Interviewer: The target is a phosphoesterase from Weissella.

Target sequence: MDYLLVSDAHGDIGILRQLFTTYRGKVTAMFYAGDSELLARDAVFNDVQTVGGNMDYDPAFAEDVLYVDDLSRIFMAHGHRYDTNYTLDALLAAGQKRDADFIVTGHTHQLGVEWFGETLVINPGSISAPRGQYRDIGGTYAILTVTETNIEVTFFDRQMNPVPHLSFNWQK

Starting nanobody, numbered sequentially like the target: QVQLQESGGGLVQAGGSLRLSCAASGNTISNYAIGWYRQAPGKEREFVAGILYDNTHYADSVKGRFTISRDNAKNTVYLQMNSLKPEDTAVYYCAAERVLIGEEYWGQGTQVTVSS

Folding the sequences together gives this model.
């Protein structure tokens, strides 16, 4: 199963339209982890699991999502309500309380993956305003791929090319 | 909290080799993004090499000459520098980043001097 992970576009509706149109019908589910600066009812979010971030003022945005299918329990929250600029503890606790296999977050604009026991925390980075060690790639997004035996996370640039040193693979 | 200590710098002739070590204390760094950076006199600090889990990447100026590796049992990251050139002369810094929260830890640096 493939899951598209996008975050922190900060008003760049064009890249969101491009990504969600390209991947619709080609992945199992699409996720947006907040800070769009758009309205929750914007058509760009059709068929997209979406949360609001700290720069989203529309109260119709969900604060978090729990997505469940046959292979995965995915908890998503932007992170701003969990102090993720300083710690992952509260976010991790919220996801583990829901028995999440994967926690998807944004807010920091810093792409990354980190295991906490059997839970993988993923930030796809900002598609529009990246920060941190990998900021020179430009904006990024990620695809999480889950099978009965494997977990893969691959980061992509804005031209939808995989980033060669940011593809991770683990056995279950 | 992580503390980083670089070692292995020194004076070497062009074409020679050095191995830098970055020993971490205070926490395990196996899940951190670890980078080597360098700063020559009068220049900005520049990226040299990085490692996150099993993924490595290098600045173009050092590809094929430098190798980053880690020993998780020793909580240590290495930079093997081969075919050294005078242009590699710099203070070399190790940095560890909590990738998901953007927190950085830096070592004090170790001097590498390559004579012609």
């Amino acid at each position: 199963m493939d899951y598209l992970l996008v975050s922190d576009a900060h008003g760049d509706i064009g890249i969101l339209r491009q990504l969600f149109t390209t991947y619709r019908g080609k992945v199992t589910a699409m996720f947006y982890a907040g800070d769009s600066e758009l309205l929750a009812r914007d058509a760009v979010f059709n068929d997209v699991q979406t949360v609001g971030g700290n720069m989203d003022y529309d109260p119709a945005f969900a604060e978090d999502v729990l997505y469940v299918d046959d292979l995965s329990r995915i908890f998503m929250a932007h992170g701003h309500r969990y102090d993720t600029n300083y710690t992952l503890d509260a976010l991790l606790a919220a996801g583990q309380k829901r028995d999440a296999d994967f926690i998807v977050t944004g807010h920091t604009h810093q792409l990354g993956v980190e295991w906490f026991g059997e839970t993988l925390v993923i930030n796809p980075g900002s598609i529009s305003a990246p920060r941190g060690q990998y900021r020179d790639i430009g904006g990024t997004y990620a695809i999480l791929t889950v099978t009965e035996t494997n977990i893969e996370v691959t980061f992509f640039d804005r031209q939808m090319n995989p980033v060669p040193h940011l593809s991770f693979n683990w056995q279950k | 909290q992580v503390q980083l200590q670089e070692s292995g710098g020194g004076l070497v002739q062009a074409g020679g080799s050095l191995r830098l070590s970055c020993a971490a204390s205070g926490n395990t760094i196996s899940n951190y993004a670890i980078g080597w950076y360098r700063q020559a006199p009068g220049k900005e600090r520049e990226f040299v090499a990085g490692i996150l889990y099993d993924n490595t990447h290098y600045a173009d100026s050092v590809k094929g000459r430098f190798t980053i590796s880690r020993d998780n049992a020793k909580n240590t990251v290495y930079l093997q520098m081969n075919s050294l050139k005078p242009e590699d002369t710099a203070v070399y810094y190790c940095a560890a980043e909590r990738v998901l929260i953007g927190e950085e830890y830096w070592g004090q640096g170790t001097q590498v001097t390559v004579s012609s």

Designer: All structures and binding outcomes here are computed, not measured.

Interviewer: With Leu100→Lys, would you predict a stronger or weaker binder?

Designer: Weaker. In the starting design, our reference, Leu100 of CDR3 lies against the target's Leu88, Gly112, Glu114, Val121 and Asn123. The mutant has no reliable pose, but a charge plausibly suits this partly greasy site poorly.

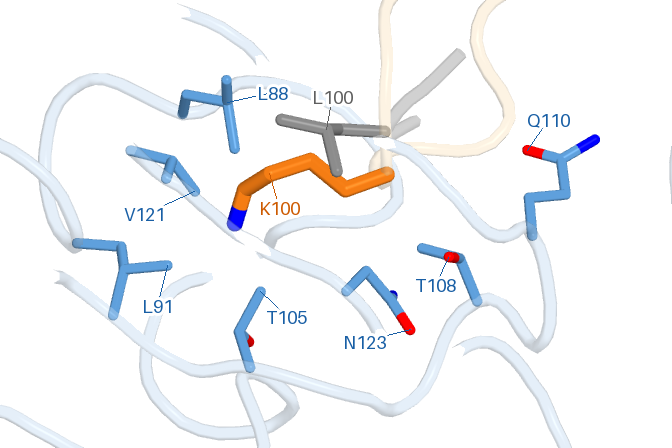
Leu100→Lys near target Leu88, Val121 and Asn123, with old side chains gray, new ones orange and target residues blue. Throughout, dashed lines are the polar contacts of just the one model drawn; some don't hold up in repeat predictions, and the text doesn't count them.

Interviewer: Could Glu97→Arg cost the binder some grip?

Designer: Yes, the predicted grip loosens. Glu97 in CDR3 hydrogen-bonds to the target's Gln133. A longer, oppositely charged side chain may disrupt that, though the mutant's placement is too uncertain to tell.

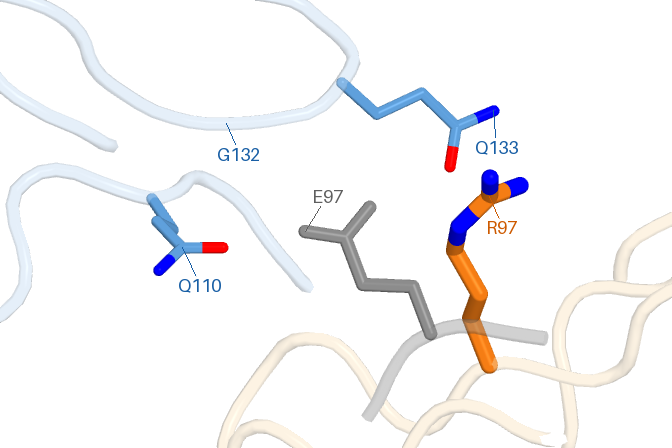
Glu97→Arg near target Gln110 and Gln133.

Interviewer: Summarise the binding consequence of Tyr53→His + Glu97→Asp.

Designer: Reduced predicted binding. Tyr53 in CDR2 touches the target's Val113 and Phe168 and hydrogen-bonds to its Trp115 backbone. Both replacements have shorter reach, but with two swaps and no dependable pose, neither can be singled out.

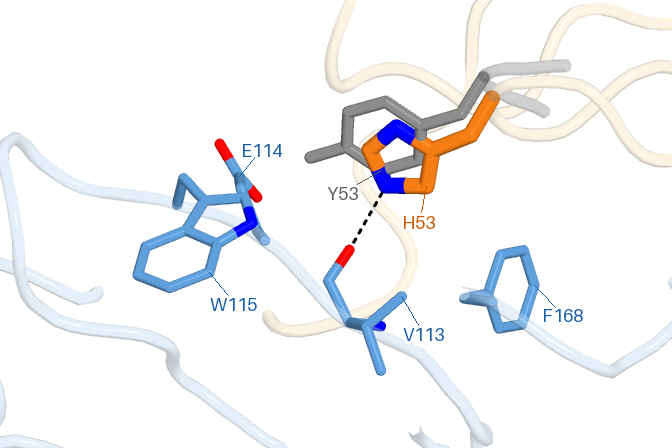
Tyr53→His near target Val113, Trp115 and Phe168.

Interviewer: Sort Tyr53→Phe + Gly102→Asn: stronger binder, weaker binder or no change?

Designer: A weaker binder, as modelled. Phenylalanine lacks tyrosine's hydrogen-bonding hydroxyl, and asparagine restricts CDR3 where a flexible glycine grazed the target's Gln110. Either could matter, and the pose is unresolved.

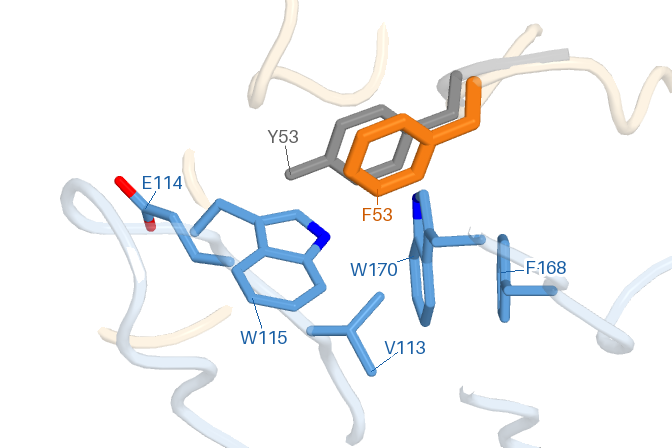
Tyr53→Phe near target Val113, Trp115 and Phe168.

Interviewer: Rate His57→Asn: helps, hurts or neutral?

Designer: It hurts predicted binding. His57 in CDR2 rests against the target's Tyr134 and His165. Losing the ring may cost packing in this arrangement, but the mutant gives no trustworthy pose to check.

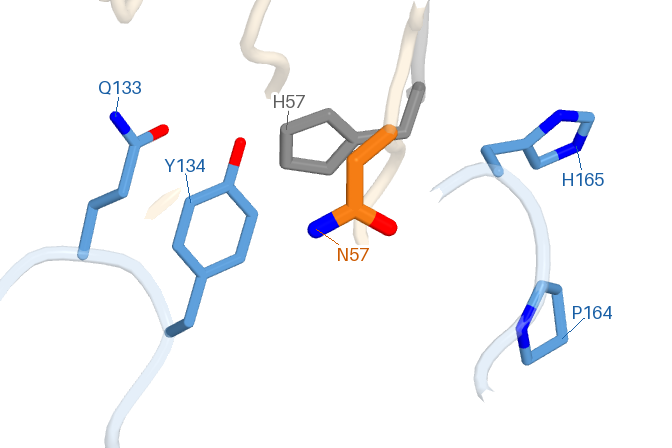
His57→Asn near target Tyr134 and His165.

Interviewer: Would Leu100→Thr make a stronger or weaker binder?

Designer: Neither; the prediction is comparable to before. Threonine is smaller and uncharged, so the site around the target's Leu88 and Val121 may tolerate it better than lysine. The pose is uncertain, however, and the reference stays.

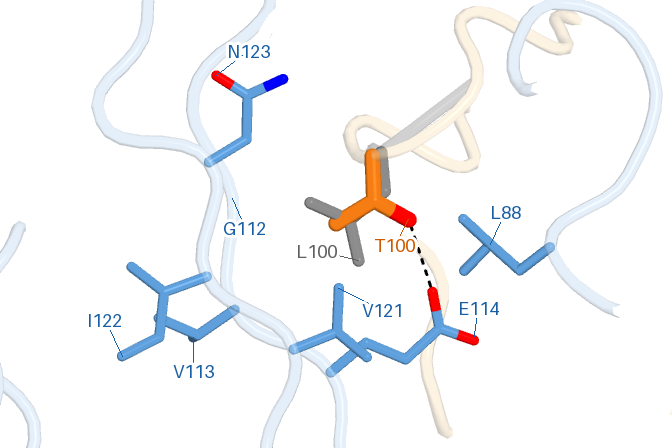
Leu100→Thr near target Leu88, Val121 and Asn123.

Interviewer: Could Val99→Met loosen the hold?

Designer: No, the predicted hold tightens. Val99 in CDR3 only skims the target's Gln110, Leu111 and Gly112, whereas methionine settles against Leu111, Gly112 and Tyr134. Its longer, flexible side chain probably fills unused space. The binder's Tyr53 also shifts its hydrogen bond from the target's Trp115 backbone to that of Val113. This mutant becomes the reference.

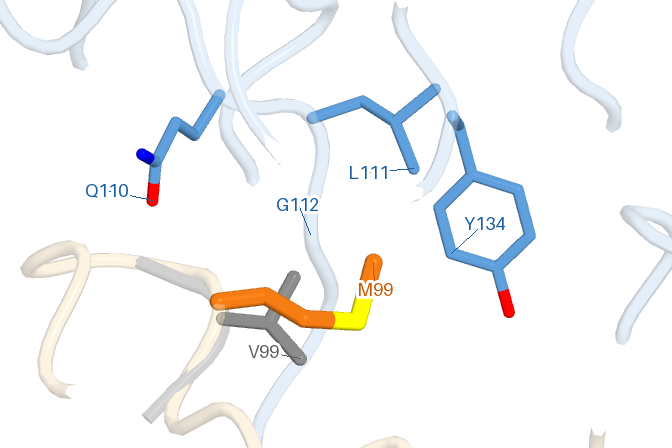
Val99→Met near target Leu111, Gly112 and Tyr134.

Interviewer: What does Asn55→Trp do to binding?

Designer: It reduces predicted binding. Asn55 in CDR2 touches the target's His165 and hydrogen-bonds to its Ser167 backbone. Tryptophan loses both, lying against Tyr134, Ile137 and Leu166 instead. The binder's Ala33 and Ile101 gain contacts while Leu52, His57 and Leu100 lose some, suggesting that the bulky ring displaces the binder.

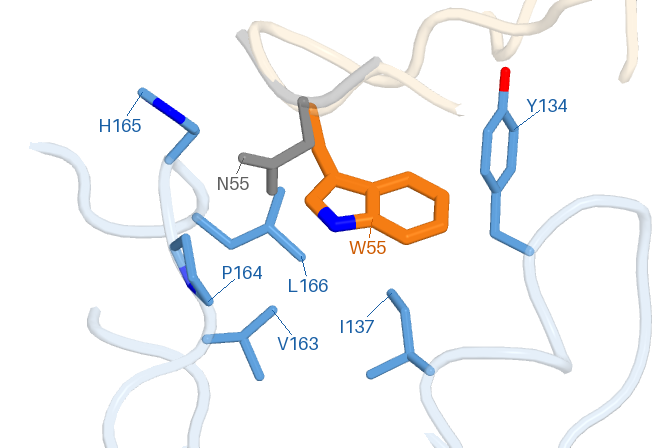
Asn55→Trp near target Tyr134, Ile137 and Leu166, with the old binder laid onto the new pose.

Interviewer: Where does Tyr53→Phe + Thr56→His fall: stronger, weaker or unchanged?

Designer: Weaker, by prediction. Phe53 keeps the target's Val113 and Phe168 and adds Trp115 and Trp170, but gives up the hydrogen bond to the Val113 backbone. Position 56 in CDR2 hardly reaches the target's His165 either way. The lost bond may matter here, but the swaps aren't separated.

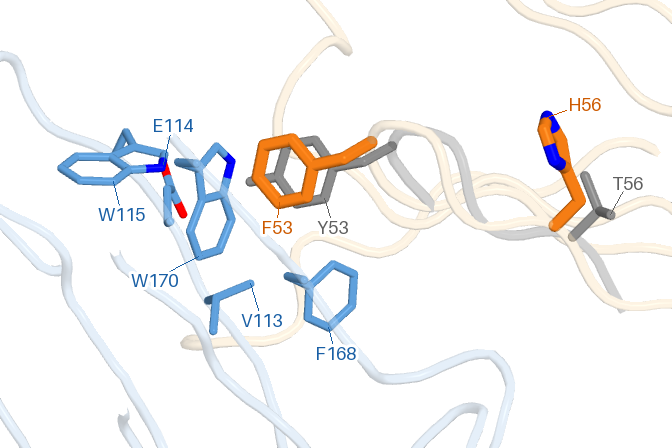
Tyr53→Phe + Thr56→His, with target Val113, Trp115, Phe168 and Trp170.

Interviewer: Does Leu52→Ile + Ile101→Leu help, hurt or do neither?

Designer: It helps in the prediction, and both swaps enter the reference. In CDR2, position 52 keeps the target's Phe168 but loses Tyr134; in CDR3, position 101 still meets Thr87 and Leu88. The binder's Tyr53 leaves the target's Phe168 and bonds to the Trp115 backbone again, while Glu97 gains packing against target Gln133. Both swaps only move a branch point, and the contacts don't clearly explain the gain.

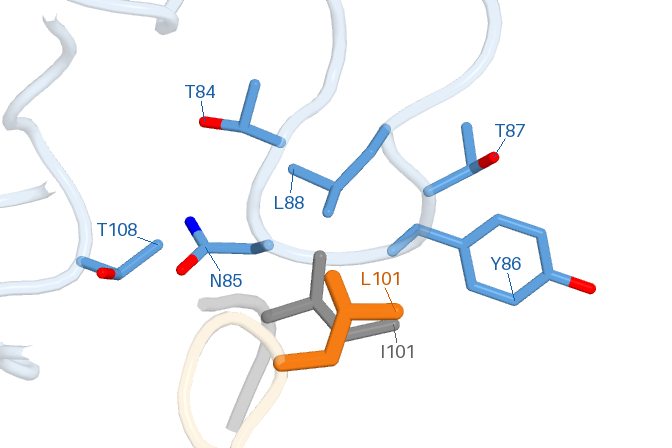
Ile101→Leu near target Thr87 and Leu88.

Interviewer: Would you expect Tyr53→Lys + Asn55→Ser to bind more strongly or more weakly?

Designer: More strongly, as computed, making this the reference. Lys53 drops tyrosine's hydrogen bond but lies against the target's Trp115 and Trp170, whose rings can suit a long, positively tipped chain. Position 55 trades bonds to the target's His165 and Ser167 backbone for one to Asn169, and touches Trp170. The binder's Ile52 gains packing and a backbone hydrogen bond with that tryptophan, and framework Phe47 reaches target His165. CDR2 seems to reseat along this strand, though the credit belongs to the pair.

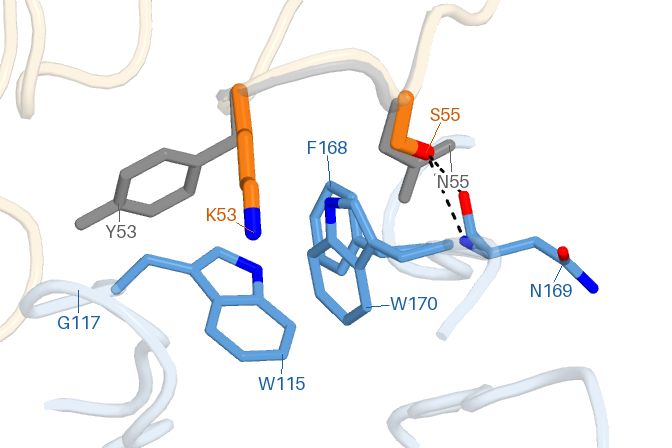
Tyr53→Lys + Asn55→Ser near target Trp115, Asn169 and Trp170, with the old binder laid onto the new pose.

Interviewer: Could Met99→Ala cost some grip?

Designer: Yes, the predicted grip loosens greatly. Met99 presses against the target's Gly112 and Tyr134, which alanine scarcely reaches. Together with the valine result, this suggests the site rewards a long side chain.

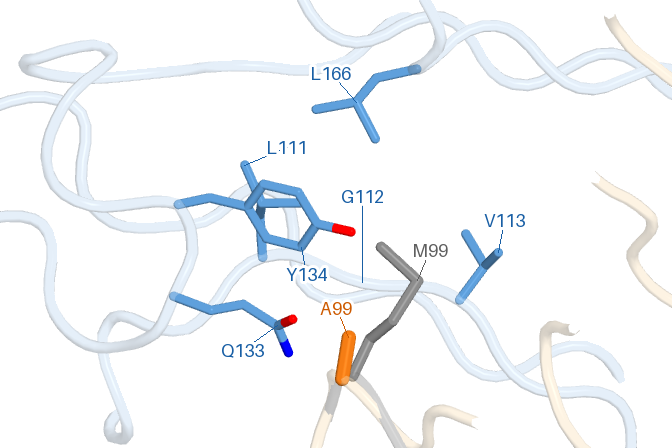
Met99→Ala near target Gly112, Gln133 and Tyr134.

Interviewer: Sum up His57→Asn on the current reference.

Designer: Enhanced predicted binding, so it is carried forward. His57 now touches the target's His165 and Phe168 and bonds to the His165 backbone. Asparagine keeps the His165 packing and bonds to the Ser167 backbone instead. The same swap hurt earlier, so its value probably depends on how CDR2 is seated.

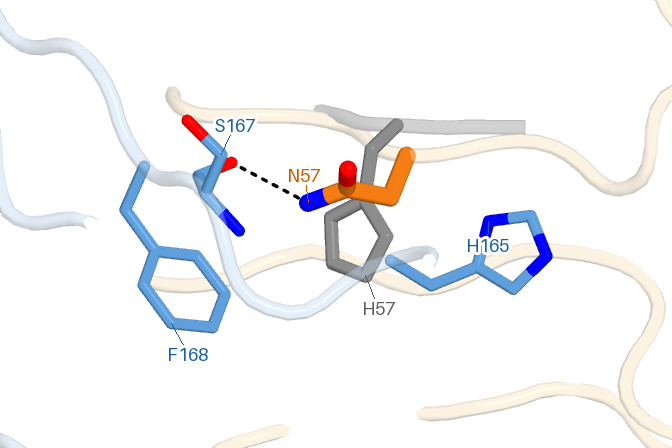
His57→Asn near target His165, Ser167 and Phe168.

Interviewer: Which bin for Ile52→Trp: stronger, weaker or no change?

Designer: A weaker predicted binder. Ile52 fits against the target's Val113, Phe168 and Trp170. Tryptophan retains the latter two and the backbone bond to Trp170, adds Glu114 and Trp115, and bonds to the Val113 backbone. These extra contacts don't explain the decline; perhaps the large ring fits only with strain.

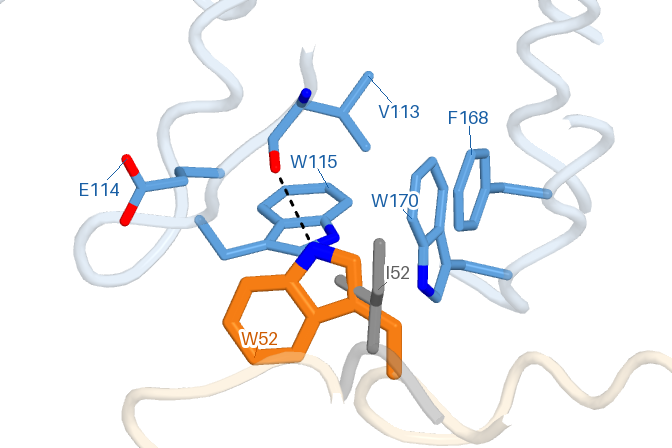
Ile52→Trp near target Val113, Trp115, Phe168 and Trp170.

Interviewer: How do you rate Ala59→Ser?

Designer: About neutral in the prediction, so the reference stands. Either residue at this CDR2 position just brushes the target's His165, and the added hydroxyl apparently finds no partner there.

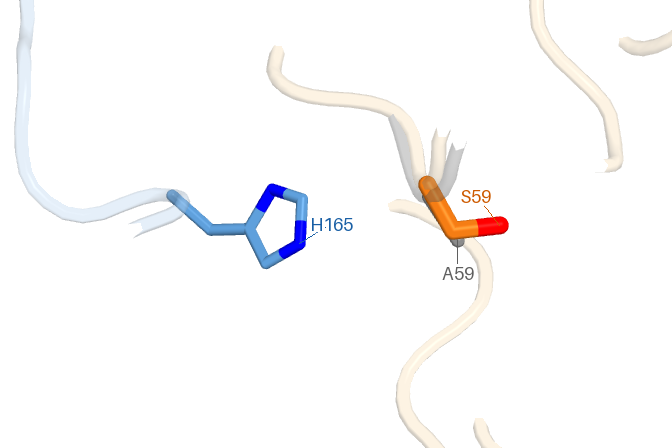
Ala59→Ser near target His165.

Interviewer: With Leu100→His, is the binder stronger or weaker?

Designer: Much weaker, as modelled. Histidine keeps leucine's contacts with the target's Leu88, Gly112, Val113, Val121 and Asn123, adding Ile122 and a bond to the Val121 backbone. Meanwhile the binder's Leu101 loses Leu88. A rigid polar ring may be costly to bury here, despite the new bond.

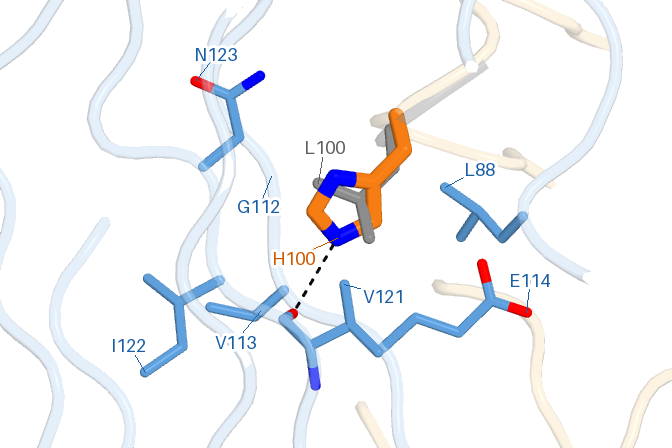
Leu100→His near target Leu88, Val121 and Ile122.

Interviewer: Could Ser55→Asn weaken the grip?

Designer: Yes, the predicted grip loosens. Both residues touch the target's Phe168, Asn169 and Trp170 and bond to the Asn169 backbone, but the binder's Asn57 loses its packing against target His165. The larger side chain may nudge the loop. This isolates a preference for serine in the present setting.

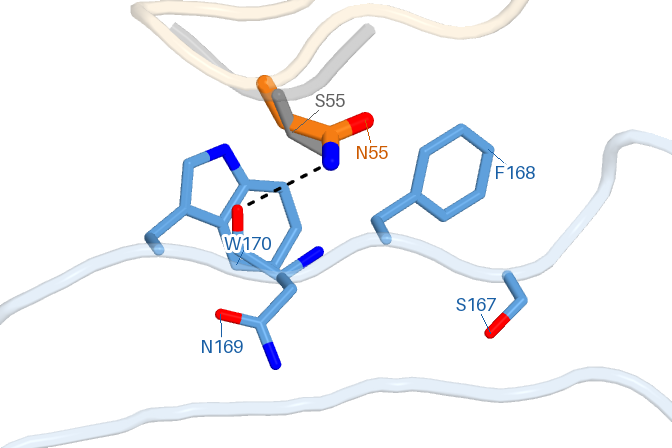
Ser55→Asn near target Phe168, Asn169 and Trp170.

Interviewer: What is the binding consequence of Leu100→Met?

Designer: Predicted binding is essentially unaltered. Methionine gives up the target's Leu88 but adds Glu114, Ile122 and a backbone hydrogen bond with Thr108. A flexible hydrophobic chain seems an even trade, and leucine stays.

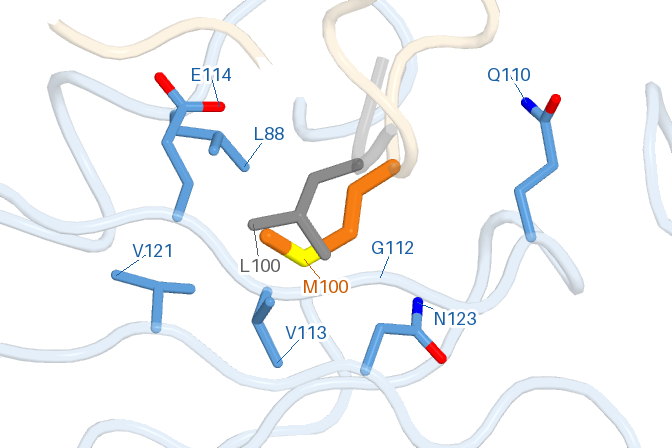
Leu100→Met near target Leu88, Val113, Glu114 and Val121.

Interviewer: Which design comes out best overall?

Designer: The one carrying Leu52→Ile + Tyr53→Lys + Asn55→Ser + His57→Asn + Val99→Met + Ile101→Leu. It is predicted to bind far better than the start, with a confidently modelled interface.

Its sequence is: QVQLQESGGGLVQAGGSLRLSCAASGNTISNYAIGWYRQAPGKEREFVAGIIKDSTNYADSVKGRFTISRDNAKNTVYLQMNSLKPEDTAVYYCAAERMLLGEEYWGQGTQVTVSS

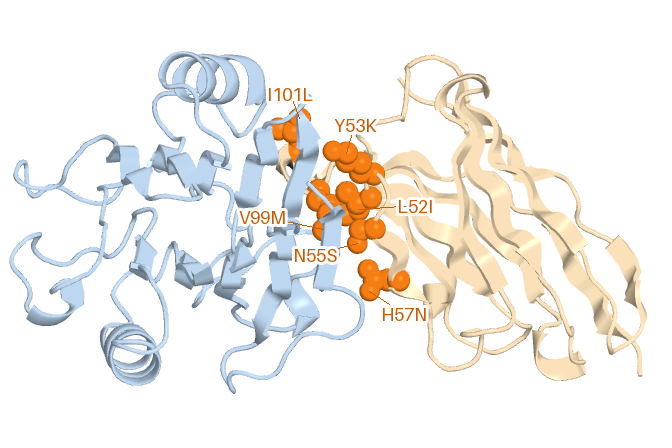
The final complex, target pale blue and binder pale orange, with side chains that differ from the start as orange spheres.

Interviewer: What does this target want from a binder?

Designer: In CDR3, the predictions favor long, flexible methionine at 99 against the target's Gly112 and Tyr134, leucine or methionine at 100 beside Val113 and Val121, and leucine at 101 against Thr87 and Leu88. The binder's Glu97 hydrogen-bonds to target Tyr134, and its Arg98 forms a salt bridge with target Glu114, though Arg98 is never varied.

In CDR2, they favor Ile52 and Lys53 against the target's Trp170 and neighbouring aromatic rings, although each arrives with a second swap. Small polar Ser55 and Asn57 bond to the target's Asn169 and Ser167 backbone, with Asn57 paying off only in the later design.

They disfavor tryptophan at binder positions 52 and 55, arginine at 97, short side chains at 99, and lysine or histidine at 100. Extra contacts alone are no guarantee of better predicted binding.